Substitutions at the interface between an antibody Fv and an Aha1-like protein

The surface covered by this antibody Fv is largely acidic. It belongs to the Activator of Hsp90 ATPase homolog 1-like protein from Bacteroidota, and it spans a helix, several strands and neighboring loops, with a few aromatic and aliphatic side chains lying among the carboxylates.

Target sequence: MERVKFTSEFICRASPNIVYQFLTDPACLTRWFCDEVDINDQTYTFVWEGSAEIAELIEDKEGVMVRFAWEDADDDDEYLEFSITKSPVTGETIVYVTDFADDDEVDDQRALWESQLQRMKAKMGG

Starting Fv: VH: QVQLQQWGAGLLKPSETLSLTCAVYGGSIGDATLSWIRQPPGKGLEWIGEITPTGNTRYNPSLKSRVTMSVDTSKNQFSLKVSSVTAADTAVYFCARSPFGRYQLQVWGKGTTVTVSS VL: QSVLTQPPSASGTPGQRVSISCSGSSSDFGKMKVWWYQQLPGTAPKLLIFNNKRRPSGVPDRFSGSKSGTSASLAISGLRSEDEADYYCAARDKSLKAYVFGTGTKVTVL

Antibody residues are marked HC for the heavy chain or LC for the light chain, and unmarked residues belong to the target. Numbering is sequential along each chain. All structures and effects described here come from computation, and none was measured in an experiment. Each mutant is made from, and compared with, the best design so far, called the template.

In the starting model, HC T52, HC T54, HC N56 and HC R58 converge on D108 in the helix. CDR-H3 reaches E49, S51, E53, E105 and L112, while basic side chains of the light chain pair with acidic loop residues.

The substitution HC G101R, in CDR-H3, is computed to be favorable. Glycine only grazes Q109 and L112, whereas arginine lies against W70 and W113 and forms a salt bridge with D99. A long side chain ending in a flat, positive group probably suits this mixture of aromatic rings and negative charge. The mutant becomes the template.

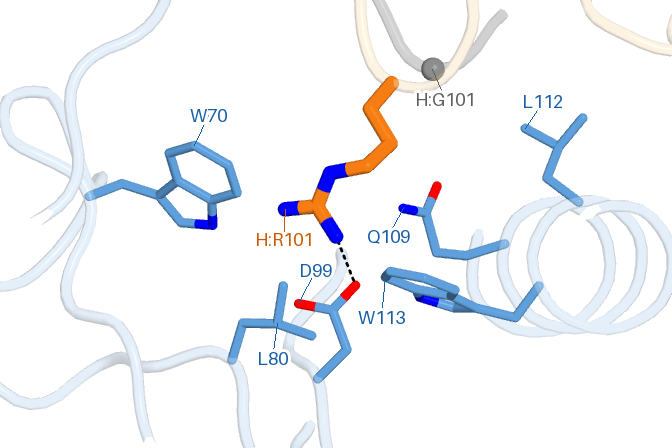
HC G101R near W70, D99 and W113, with the old side chain in gray, the new one in orange and target residues in blue. These views use one predicted model apiece and draw its polar contacts as dashes; only those that persist from model to model count as bonds in the text.

Combining HC R58Y, HC R101H and LC K94L is computed to be strongly unfavorable. The original residues form salt bridges with D108, D99 and D102, respectively. The mutant cannot be placed reliably on the target, so its contacts are unknown. Removing three positive charges opposite an acidic surface is a plausible cause, and the template is retained.

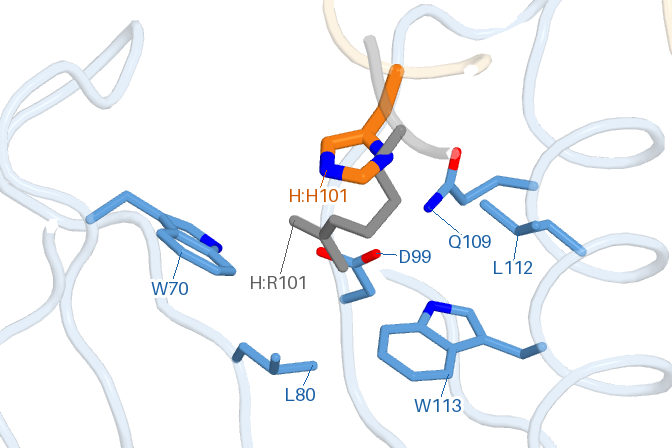
HC R101H, shown with W70, D99 and W113.

LC N51R, in CDR-L2, is computed to be neutral. Asparagine hydrogen-bonds to D72, and arginine forms salt bridges with both D72 and E53, but HC R101 loses its contact with W113. Extra ion pairs evidently do not guarantee a gain, and the substitution is not kept.

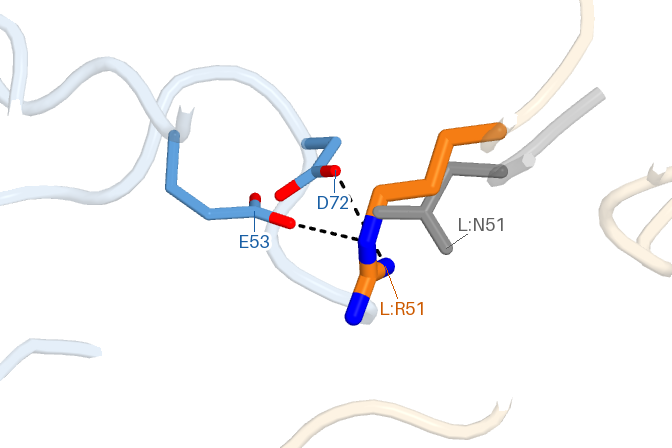
LC N51R beside E53 and D72.

Together, HC T33Y and HC Y103R are computed to be favorable. HC T33 has no stable contact, while the larger tyrosine reaches D108. At HC 103, a hydrogen bond to E105 becomes a salt bridge. Nearby, HC D31 gains a hydrogen bond to S115 and HC N56 loses one to D108. Either the added packing or the charge pairing could be responsible, and both substitutions enter the template.

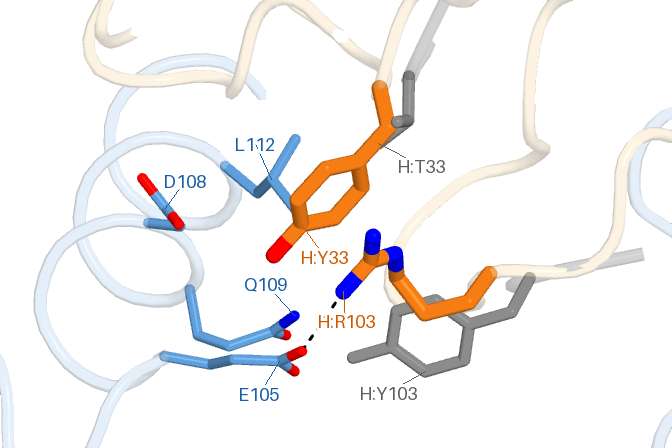
HC T33Y and HC Y103R with E105, D108, Q109 and L112.

For HC Y33F with HC P99D, the computed effect is unfavorable. Phenylalanine preserves the ring contact with D108. Aspartate lies against W48, which proline only brushes, but it brings a negative charge close to E53. HC R101 also turns from D99 to E53 and D72, and HC T54 loses some of its contact with D108. Charge repulsion is a reasonable explanation, although the missing tyrosine hydroxyl may contribute. Neither change is kept.

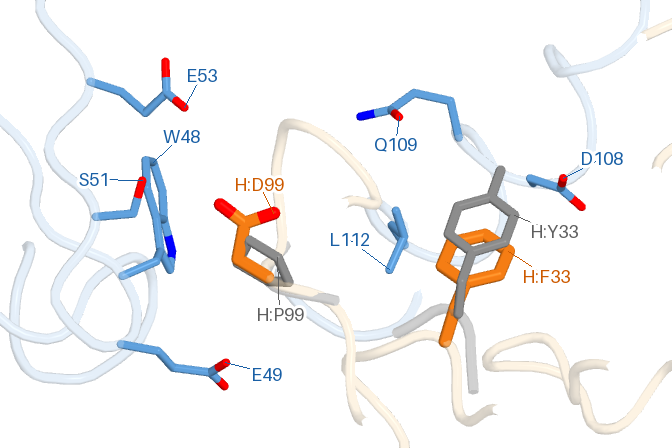
HC Y33F and HC P99D with W48, E53 and D108.

The mutant carrying HC Q106H and LC R54N is computed to be about equal to the template. Histidine keeps the glutamine's packing against E49 and its hydrogen bond to that residue's backbone, but loses the bond to S51. At LC 54, a salt bridge with E71 gives way to a hydrogen bond with D72. These polar exchanges appear to be tolerated as a pair, and the template is unchanged.

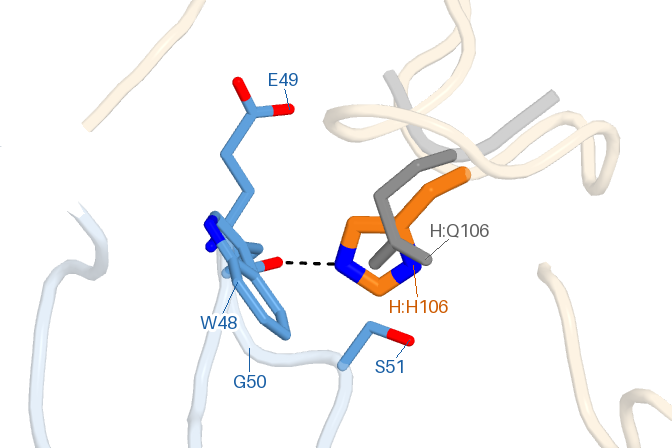
HC Q106H beside the target segment from W48 to S51.

Introducing HC D31T, HC S98L and LC F50Y is computed to be unfavorable. Threonine gives up the aspartate's hydrogen bond to S115 and salt bridge with R119. Leucine finds no lasting partner, and tyrosine loses the contact that LC F50 makes with S51. The Fv also shifts on the target, so the cost cannot be assigned to one site. The mutant is set aside.

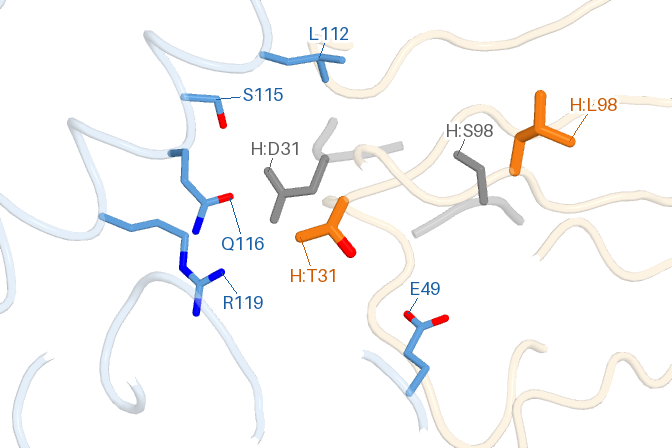
HC D31T and HC S98L with E49, S115 and R119.

On its own, HC S98K is computed to be unfavorable. Serine lies just within reach of E49, yet lysine makes no stable contact, and HC D31, HC Y33 and HC T54 each lose a contact with the helix. Since neither leucine nor lysine engages the target from here, a large side chain may simply disturb the neighboring loops. Serine stays.

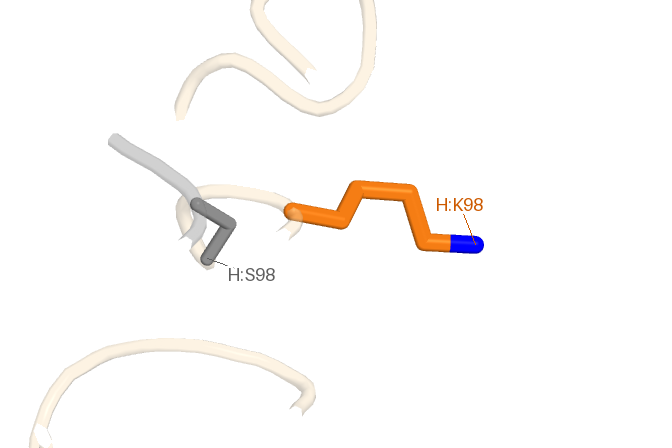
HC S98K, with no target residue near enough to be drawn.

The pair LC R54K and LC K94R is computed to be favorable. LC 54 trades its salt bridge with E71 for bridges with E53 and D72. At LC 94, arginine keeps the lysine's packing against M1 and D102 and adds salt bridges with D74 and D102. Net charge is unchanged, so the gain probably reflects the reach and shape of one or both side chains. Both are carried forward.

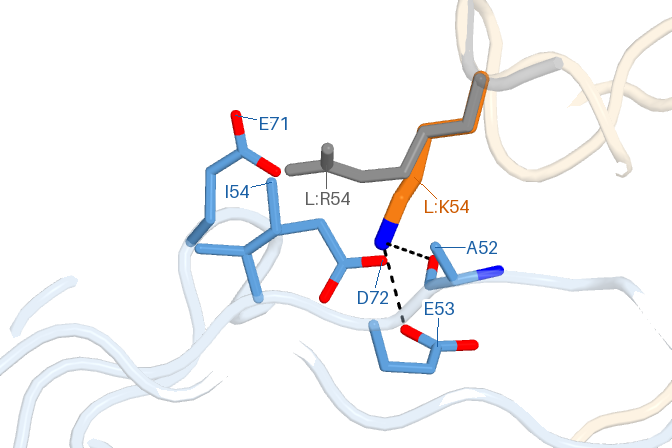
LC R54K near E53, E71 and D72.

In CDR-L1, LC K33Y is computed to be unfavorable. Lysine forms salt bridges with D72 and D74 and a hydrogen bond to the D72 backbone, whereas tyrosine merely rests against D74. That contact seems a poor exchange for the polar ones, and the template stands.

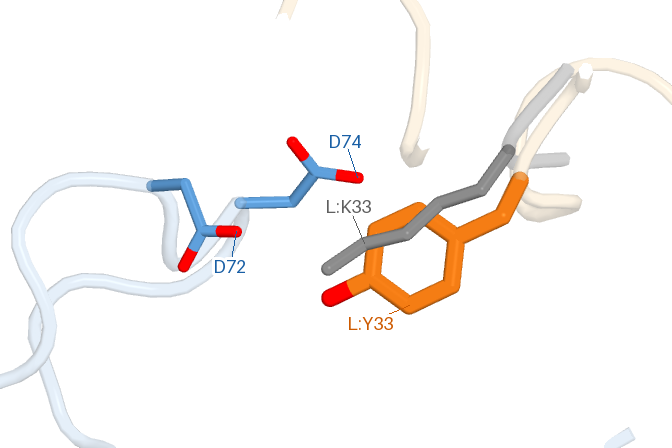
LC K33Y beside D72 and D74.

When HC P99Q, LC K33Y and LC R92Y are made together, the result is computed to be favorable. Glutamine packs against W48, as aspartate did, but without a negative charge. LC Y33 again forfeits the lysine's salt bridges, though it now lies against D72 and hydrogen-bonds to its backbone. LC Y92 gives up salt bridges with D104 and E105 and scarcely reaches the target.

Elsewhere, HC Q106 gains packing against E49 and LC F50 against A52, while HC R58 loses its bridge with D108. Better packing may outweigh the lost ion pairs, but the contacts do not settle this. All three substitutions join the template, showing that a change that is unfavorable alone can belong to a favorable set.

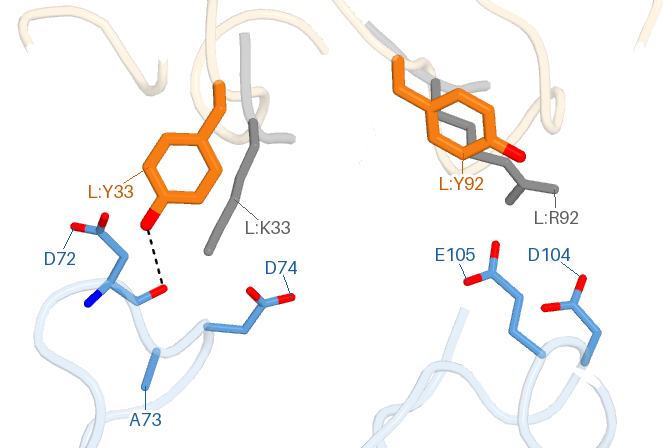
LC K33Y and LC R92Y with D72, D74, D104 and E105.

The combination of HC A32W, HC R101I and LC K97Y is computed to be unfavorable. Tryptophan makes no more of L112 than alanine does. Isoleucine still touches W48 and W70 but loses W113 and the salt bridge with D99. At LC 97, bridges with D102, D104 and E105 are replaced by packing against M1 and D104 and a hydrogen bond to D104. The loss of two well-placed positive charges is the likely cost, and none of the changes is adopted.

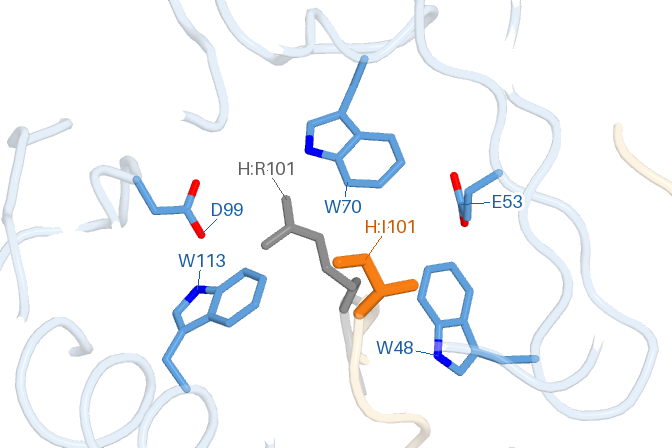
HC R101I among W48, E53, W70, D99 and W113.

HC T54V, in CDR-H2, is computed to be strongly unfavorable. Valine is nearly the same shape as threonine and keeps the packing against D107 and D108, but both the side-chain and backbone hydrogen bonds to D108 disappear. Because the substitution only exchanges a hydroxyl for a methyl group, it points to that hydroxyl as an important anchor. Threonine is retained.

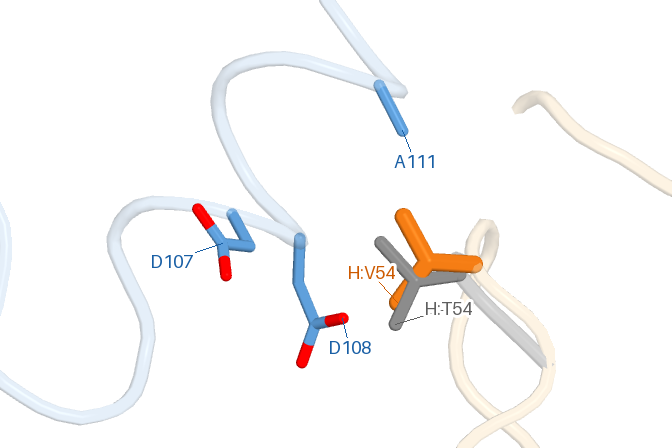
HC T54V beside D107, D108 and A111.

The computed effect of HC R102T is favorable. Arginine packs against E53 and forms a salt bridge with it, while threonine hardly contacts the target. However, the adjacent HC R101 leaves D99 and pairs with E53 and D72, so the shorter residue may relieve competition between neighboring arginines. The same switch occurs in the unfavorable mutant containing HC P99D, so it does not by itself ensure a gain. HC R102T is added to the template.

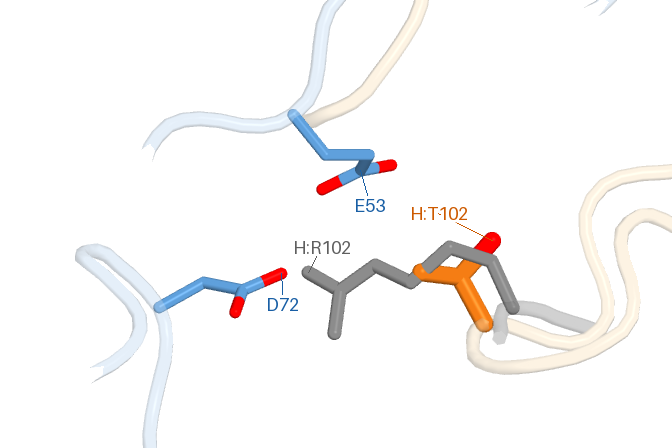
HC R102T near E53 and D72.

Further along CDR-H3, HC Q104P is computed to be unfavorable. Glutamine hydrogen-bonds to S51, and proline has no steady partner. Packing is also lost between HC F100 and target F33, and between HC Y33 and D108, which suggests that the rigid ring alters the loop as well as removing a bond. Glutamine remains.

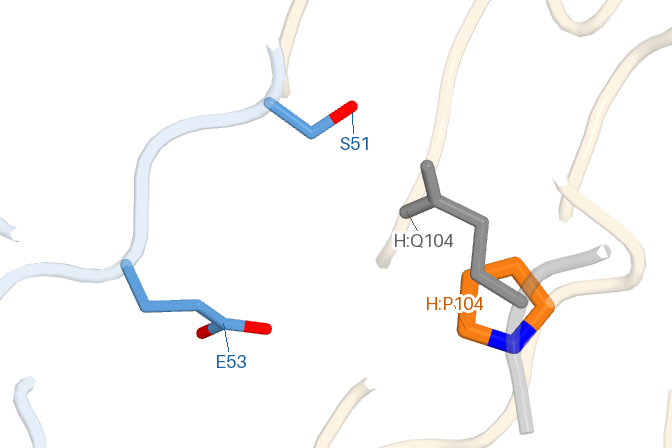
HC Q104P near S51 and E53.

With HC T52A, the computed outcome is essentially unchanged. Alanine still touches D108, but the threonine's hydrogen bond is gone, as is the backbone hydrogen bond from HC T54 to D108. Both appear dispensable, which strengthens the inference that the side-chain hydroxyl is what matters at HC 54. The substitution is not kept.

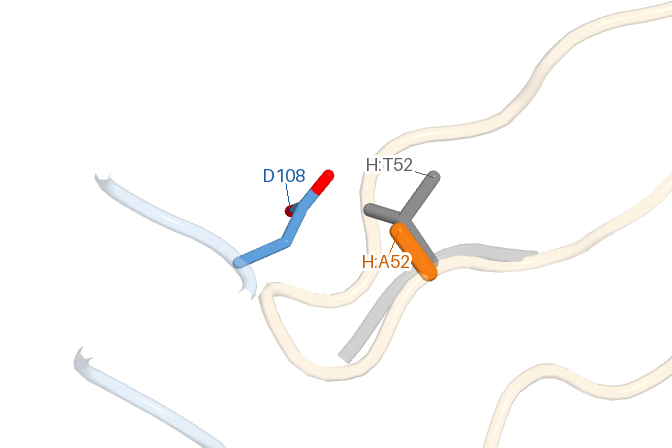
HC T52A beside D108.

The best design overall carries HC T33Y, HC P99Q, HC G101R, HC R102T and HC Y103R, together with LC K33Y, LC R54K, LC R92Y and LC K94R. It is computed to be far more favorable than the starting Fv, and its interface is predicted with confidence.

Final Fv: VH: QVQLQQWGAGLLKPSETLSLTCAVYGGSIGDAYLSWIRQPPGKGLEWIGEITPTGNTRYNPSLKSRVTMSVDTSKNQFSLKVSSVTAADTAVYFCARSQFRTRQLQVWGKGTTVTVSS VL: QSVLTQPPSASGTPGQRVSISCSGSSSDFGKMYVWWYQQLPGTAPKLLIFNNKKRPSGVPDRFSGSKSGTSASLAISGLRSEDEADYYCAAYDRSLKAYVFGTGTKVTVL

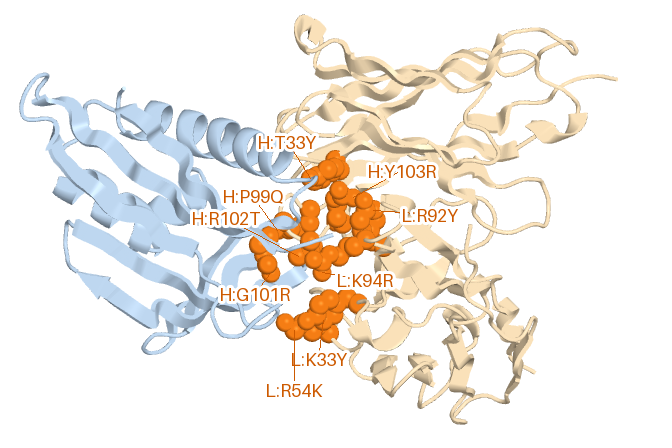
The final complex, with the target in pale blue, the Fv in pale orange and the side chains that differ from the start as orange spheres.

Against this target, the predictions favor positive charges placed where they can reach carboxylates. HC R101 pairs with E53 and D72 while lying against W70, and HC R103 meets E105. In the final model, LC K54 pairs with E71, LC R94 with D74 and D102, and LC K97 with D102, D104 and E105.

Along the helix, the clearest preference is for a hydroxyl at HC 54 to bond with D108, whereas HC 52 can do without one. HC Y33 also covers D108, and the acidic HC D31 suits the basic R119. HC F100 supplies an aromatic ring for the hydrophobic patch of F33, W48 and L112. Uncharged residues serve the segment from W48 to A52, with HC Q104 and HC Q106 providing hydrogen bonds and LC F50 providing packing.

The predictions argue against valine at HC 54, proline at HC 104 and large residues at HC 98. Less certainly, because these changes come in groups, they disfavor an acid at HC 99 and the removal of charge from HC 101, LC 94 or LC 97. Positive charge is not favored everywhere, however: HC 102 does better as threonine, and arginine at LC 51 brings no gain despite its new salt bridges.